Designing a minibinder against an NYN domain-containing protein

The site on this NYN domain-containing protein posed a problem of mixed chemistry. Its largely helical surface interspersed aliphatic and aromatic side chains with acidic and basic ones, so a binder had to cover nonpolar patches without stranding the charges beside them. No binding measurements entered this account, and every structure and effect was predicted.

The target sequence was: MSQPDKAKNHGTAPVTGRGRGGGFRLPFFRKRAAVYYDGFNLYHAVDAYKRPYLKWLDLKALAQAISPSDEVVKRVVWCSAFRPQNKSKMKRHEDYMRALQARGVLCRLGHFVSAIDGCNACGHQWHLAIEKQGDVNLALSIASDAEDNLFDVCYLVSADGDHAATARYLKERFPKKELVLVCPPGRYPNKHILRFADRVVEIEREHLEASLLPQMTKYRTRLLGPPSAIERPEAYDPPELREKGHLKVVVNNG

The starting 65-residue binder was: NKQVRVAKHFLEWVRRNLDRQDPQTVRSFRSLVDAAAAGATDPELRAVLRRTQESLDEHERRAAS

Backbone model:
């Protein structure tokens, strides 16, 4: 029995632009995978490492790293909420969103139009409202894509039990579609979602280290014009760059 | 639009299937429905959300008795 259905030695197409295993298995169609990231849940799991450079994460590369070779990642959706507070955090969030979009990630920001805008109860209450809108966006994205038959396999990246309803709905309404529960790094599978999962995948630190966005992320424009580029924020520089290349003279505030 | 149509399908399914769900799944439905109701602007969607909230209220009331 040969193993020709893929270039199993890493698809014989190294990451340097070679297609993975094309043409080895006819008439076998690769399953279409779609990956849905609970942005807040993943962010907190990554933040727990206390290594800021891990936050400059290529969510498309990560999706490809956690999916098996007999699947093709057709869709990557990042559901996150706008995180206010100060201009530097806002800029980093916007830059990250643009970098993900350049990678083909669909970004769904939670938008909360509160009827209590004048209340100002506290920042905690505001964050909870924003998180819940992200859950709604995630559920709608999965439900809409399932109705459009855009995937055979749904990867739900979250450890938050609030997604149990979404998982249940997917499995009961679309029973032929596979649900994979993806545990963010350092988190355990949530038992309320696990009940509906066909498979479980754990994100490990090694996946994060292998899936970092580069210092410069370039993308094509739709029209003639200079290419756009997104630079990694200095706050997310890897440690070797911060120690060796940035012995900064604080003479002019850099 | 499409998101409104999908949301209505989801909400209809919720209403028809509440009595078959475990308590944690019901809490998850409640959380999604209440969040969607807070953000929805489409009048038809808001009406369906309200009806779904009423169904959840009835379900929770029966479970409490």
């Amino acid at each position: 029995m040969s193993q020709p259905d893929k270039a199993k030695n890493h698809g014989t197409a190294p990451v340097t632009g070679r297609g993975r295993g094309g043409g080895f298995r006819l008439p076998f169609f690769r399953k279409r995978a779609a990956v849905y990231y609970d942005g807040f849940n993943l962010y907190h799991a990554v933040d727990a490492y206390k290594r800021p450079y891990l936050k400059w994460l290529d969510l498309k590369a990560l999706a490809q790293a956690i999916s098996p070779s007999d699947e093709v990642v057709k869709r990557v959706v990042w559901c996150s909420a706008f995180r206010p507070q100060n201009k530097s955090k806002m800029k980093r969030h916007e830059d990250y969103m643009r970098a993900l979009q350049a990678r083909g990630v669909l970004c769904r920001l939670g938008h909360f139009v509160s009827a209590i805008d004048g209340c100002n109860a506290c920042g905690h209450q505001w964050h909870l409202a924003i998180e819940k809108q992200g859950d709604v966006n995630l559920a709608l994205s999965i439900a809409s894509d399932a109705e459009d038959n855009l995937f055979d396999v749904c990867y739900l990246v979250s450890a938050d039990g609030d997604h149990a309803a979404t998982a249940r709905y997917l499995k009961e309404r679309f029973p032929k579609k596979e649900l994979v529960l993806v545990c963010p790094p350092g988190r355990y599978p949530n038992k309320h979602i696990l009940r509906f999962a066909d498979r479980v995948v754990e994100i490990e630190r090694e996946h994060l280290e292998a899936s970092l966005l580069p210092q410069m992320t370039k993308y094509r424009t739709r029209l003639l014009g200079p290419p756009s580029a997104i630079e990694r924020p200095e706050a997310y520089d890897p440690p070797e760059l911060r120690e060796k290349g940035h012995l900064k003279v604080v003479v002019n505030n850099g | 639009n499409k998101q409104v149509r999908v949301a209505k399908h989801f909400l209809e399914w919720v209403r028809r299937n509440l009595d078959r769900q475990d308590p944690q799944t019901v809490r998850s439905f409640r959380s999604l429905v209440d969040a969607a109701a807070a953000g929805a602007t489409d009048p038809e969607l808001r009406a369906v959300l309200r009806r779904t909230q009423e169904s959840l209220d009835e379900h929770e009331r029966r479970a409490a008795s």

The binder engaged the site through helix 1, helix 2 and the loop between them. Each round mutated the best design so far and was compared with it. All mutations were in the binder, and target residues are labelled as such.

(1) The S28M/A36Y variant was predicted to bind the target far worse and was discarded. In helix 2, S28 had hydrogen-bonded to the backbone of target D162 and A165, while A36 had rested against target V136. The variant could not be docked with confidence. Either larger side chain may have crowded the interface, but their effects could not be separated.

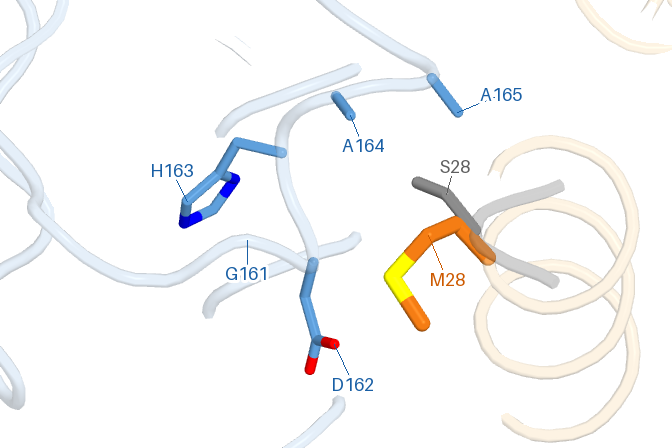
S28M beside target G161 to A165, with the old side chain in gray, the new one in orange and target residues in blue. These views use one predicted model apiece and draw its polar contacts as dashes; the text counts only contacts that most of the models share.

(2) With N17T, predicted binding improved greatly, and the mutation was carried forward. Neither asparagine nor threonine at this helix 1 position touched the target consistently, so the contacts offered no explanation. An effect on the binder's own conformation was one possibility.

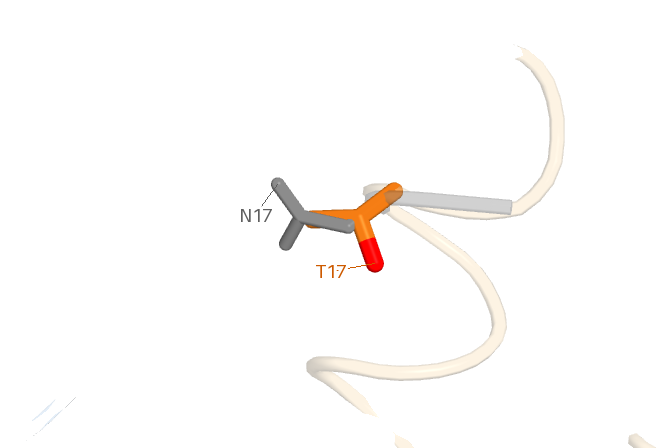
N17T, with no target residue near enough to be drawn.

(3) The Q3M variant, built on N17T, was the stronger binder in the prediction and was retained. Near the start of helix 1, glutamine had leaned on target F112, whereas methionine settled against target L140 and S144. A flexible, nonpolar side chain plausibly suited the leucine surface better than an amide did.

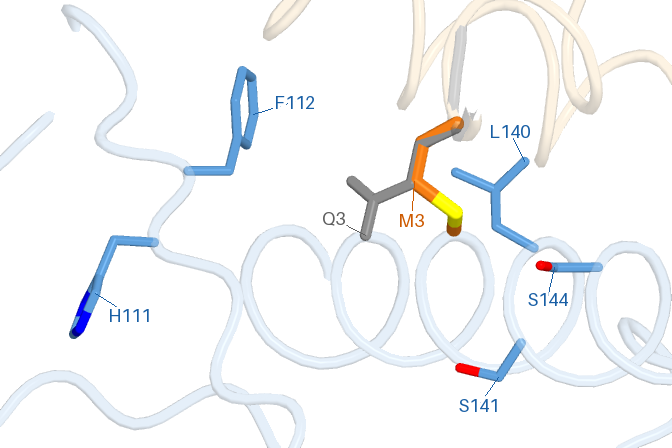
Q3M with target H111, F112, L140, S141 and S144.

(4) Variant G39M showed essentially no change in predicted affinity and was not kept. Glycine in helix 2 had only grazed target F112. Methionine reached target Q133, but binder S28 lost its packing against target D162, and the added contact with a polar residue brought no evident net benefit.

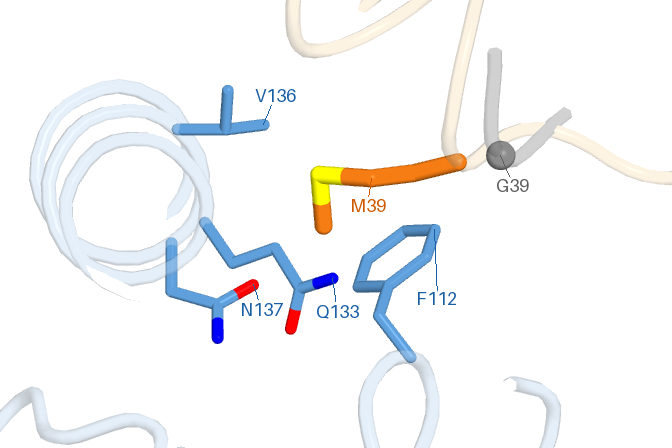
G39M with target F112, Q133, V136 and N137.

(5) The T25W variant was expected to bind much less well and was rejected. Threonine in helix 2 had lightly brushed target A165, R168, R195 and F196. Tryptophan instead hydrogen-bonded to target D135 and the D162 backbone, and the whole binder shifted. Helix 1 gained contacts, but the hydrogen bonds from binder H9 to target E147 and from binder Q21 to target R168 disappeared. The indole was probably too large for the original arrangement.

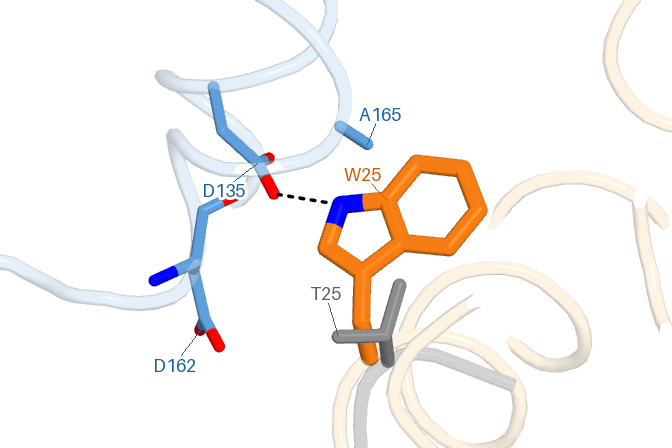
T25W with target D135, D162 and A165, the old binder being laid onto the new pose.

(6) With A7V/R20Y, predicted binding suffered severely, and both mutations were dropped. Valine in helix 1 lay more fully against target L140 than alanine had, although binder M3 lost contact with target S144. In the loop, R20 had formed a salt bridge with target E172, whereas tyrosine merely skimmed target R168. Losing the charge pair was a plausible cause, but neither mutation was tested alone.

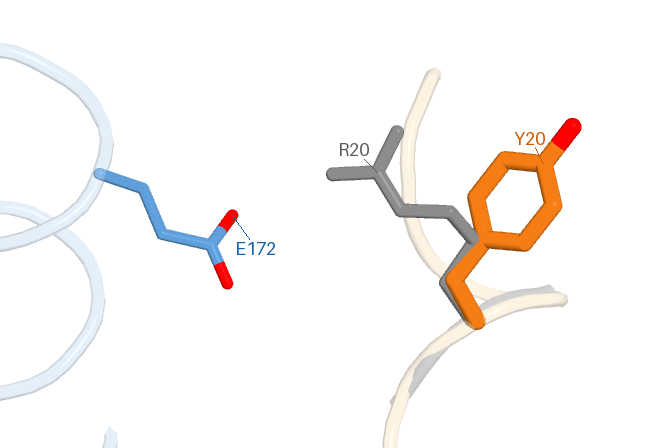
R20Y with target E172.

(7) The S28P variant was by far the weaker binder in the model and was discarded. As in round 1, no reliable binding arrangement emerged. Like methionine, proline lacked the hydroxyl with which serine could engage the backbone of target D162 and A165, and it may also have distorted helix 2.

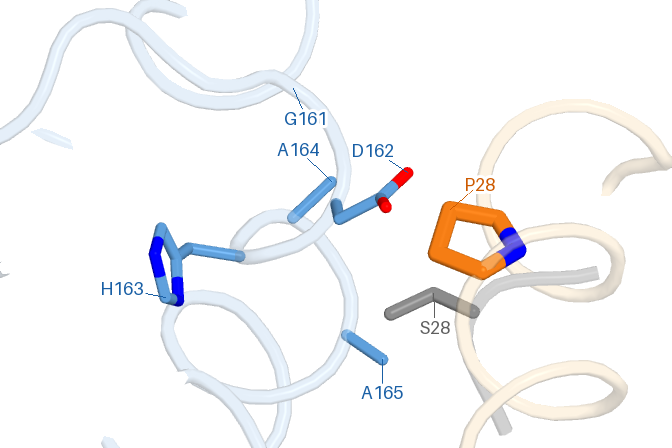
S28P with target G161 to A165.

(8) Variant Q24M left computed affinity about level and was not adopted. Both side chains lay against target H192 from helix 2, suggesting that this contact did not require an amide. Binder S28 again lost its packing against target D162.

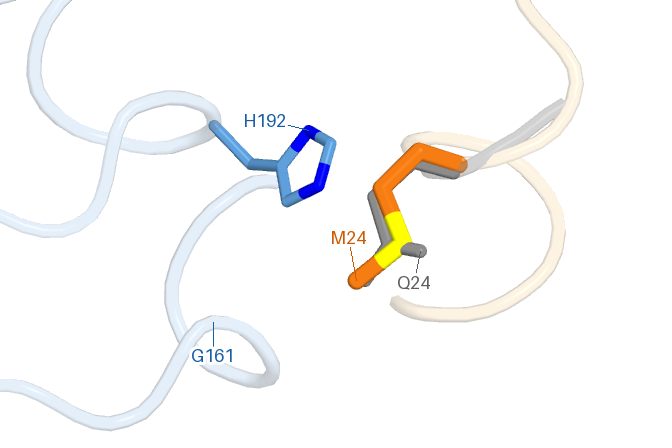
Q24M with target G161 and H192.

(9) The F10Q variant was predicted to bind far more weakly and was rejected. Phenylalanine in helix 1 had packed against target Y169, and with glutamine the binder could no longer be placed confidently. A polar amide was presumably a poor substitute for a hydrophobic ring against the tyrosine.

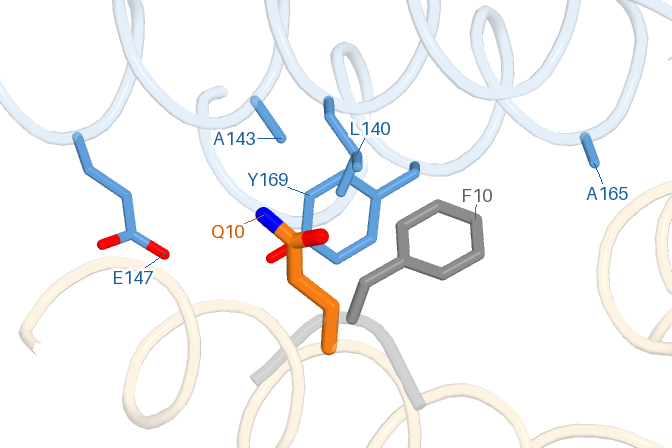
F10Q with target L140, A143, E147, A165 and Y169, the variant being laid onto the earlier design's pose.

(10) Under A38G, predicted binding was practically unaffected, and alanine stayed. Neither residue made a lasting target contact from this part of helix 2, so removing the methyl group apparently cost the interface little.

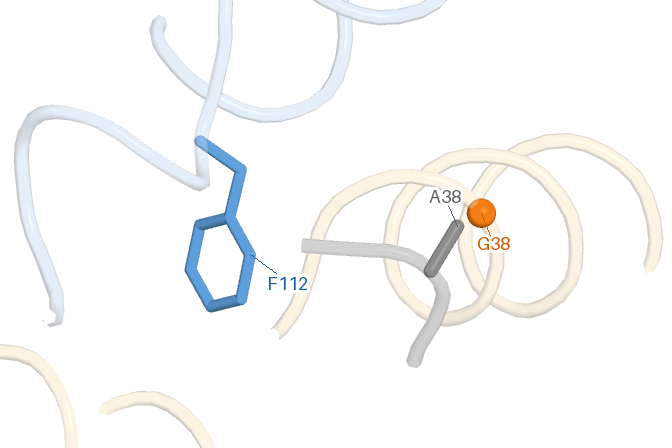
A38G with target F112.

(11) The D22L variant was modelled as much the weaker binder and was discarded. The loop aspartate had formed salt bridges with target R168 and R195, while leucine found no stable partner. Binder H9 also lost its hydrogen bond to target E147. The carboxylate had probably secured the loop against this basic patch.

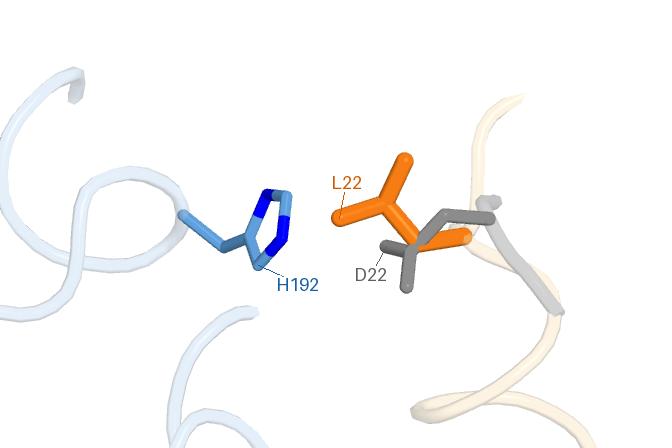
D22L with target H192, the old binder being laid onto the new pose.

(12) Variant H9R gave no appreciable change in predicted affinity and was set aside. In helix 1, a hydrogen bond to target E147 became a salt bridge. Either polar partner seemed to satisfy the glutamate, perhaps because the cost of shedding water offset the added charge attraction.

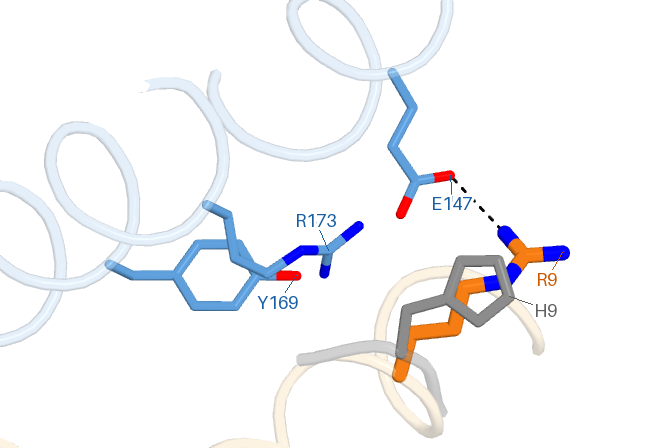
H9R with target E147, Y169 and R173.

(13) The A38L variant was expected to bind about as well as the best design so far and was not kept. Leucine just reached target I116 and A129, where alanine had had no regular contact, and packing against target R168 passed from binder Q21 to T25. Together with round 10, this suggested a tolerant, peripheral position.

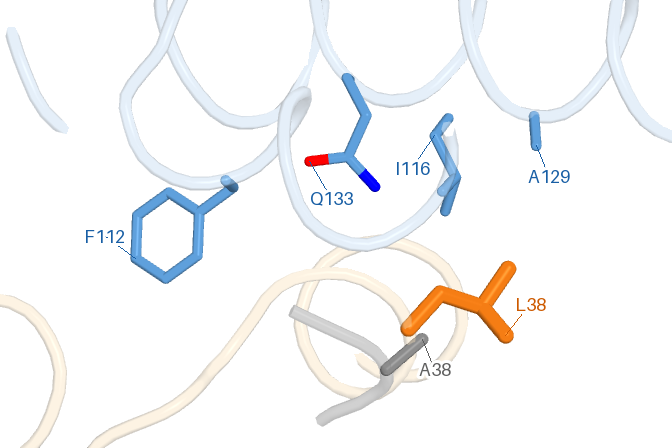
A38L with target F112, I116, A129 and Q133.

(14) With H9R/T25V, predicted binding improved, and both mutations were carried forward. R9 again paired with target E147, while valine packed against target R168 and F196, which threonine had only brushed. Binder W13 gained a hydrogen bond to target E172, although binder D22 lost its salt bridge to target R168 and binder Q21 and S28 lost some packing. Because H9R alone had been neutral, the gain pointed to T25V, by itself or in concert with R9. Exchanging a hydroxyl for a methyl plausibly improved nonpolar contact without the bulk of tryptophan.

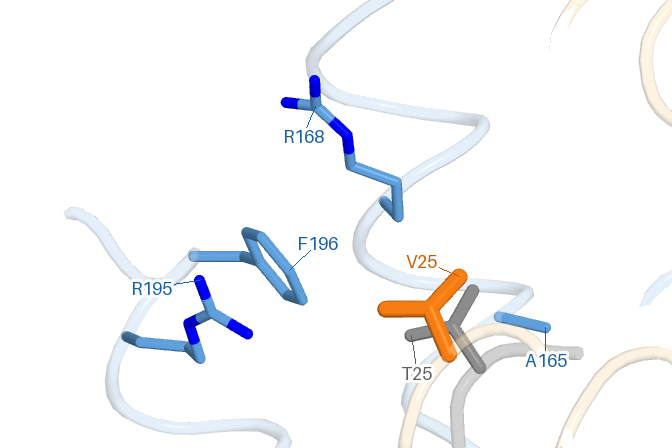
T25V with target A165, R168, R195 and F196.

(15) The Q24G variant was computed to be neither clearly stronger nor weaker and was not retained. Glycine kept only marginal contact with target A164 and H192. Binder R27 gained a hydrogen bond to target H192, and binder S28 gained one to the target A164 backbone. These perhaps offset the loss of binder W13 packing against target R173 and of the bond from binder Q21 to target R168.

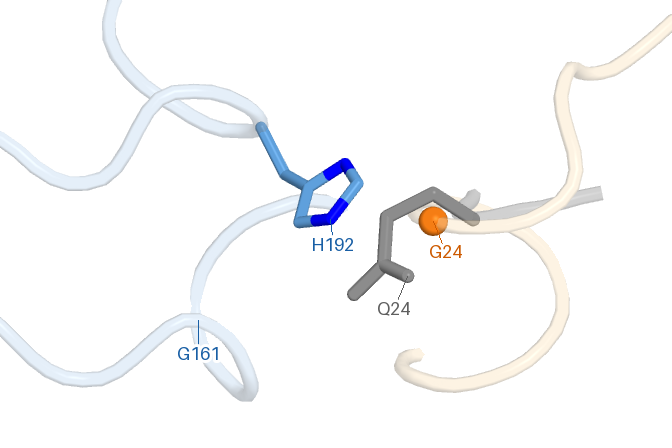
Q24G with target G161 and H192.

(16) Variant K2H produced no real change in predicted affinity, and lysine remained. At the start of helix 1, lysine had combined a hydrogen bond to target S144 with a salt bridge to target D148. Histidine hydrogen-bonded to both, which apparently served as well.

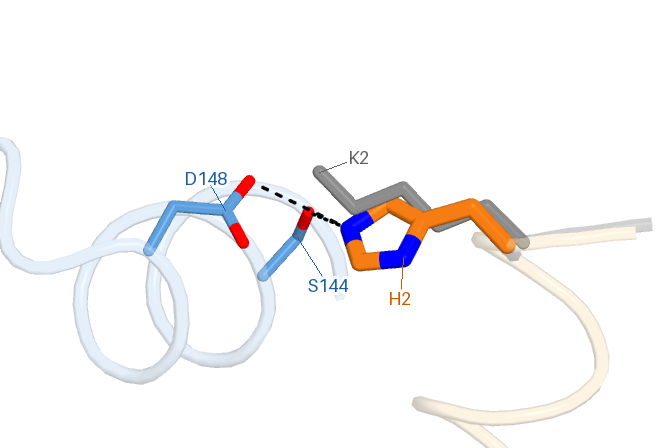
K2H with target S144 and D148.

The best design overall came from round 14 and carried Q3M/H9R/N17T/T25V. It had a confidently modelled interface and was predicted to bind far better than the starting design.

Its sequence was: NKMVRVAKRFLEWVRRTLDRQDPQVVRSFRSLVDAAAAGATDPELRAVLRRTQESLDEHERRAAS

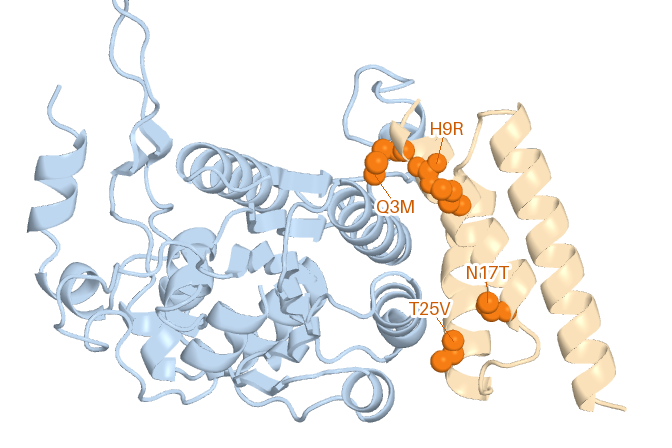
The final complex, with the target in pale blue, the binder in pale orange and the side chains that differ from the start as orange spheres.

Taken together, the predictions favored a binder with nonpolar side chains fitted to the available space: methionine at position 3 against target L140, phenylalanine at 10 against target Y169, and compact valine at 25 against target R168 and F196. Binder V6, W13, F29 and L32 added packing but were never varied. Among polar residues, the predictions favored serine at 28 for the target backbone at D162 and A165, aspartate at 22 for target R195 and, less certainly, arginine at 20 for target E172. Threonine was strongly preferred to asparagine at 17, for reasons the contacts did not reveal. Positions 2 and 9 accepted either charged or hydrogen-bonding partners for target acids, and positions 24, 38 and 39 tolerated the changes tried. The features to avoid, on these predictions, were great bulk at 25, a polar amide at 10, loss of the loop's charge pairs and replacement of the serine at 28.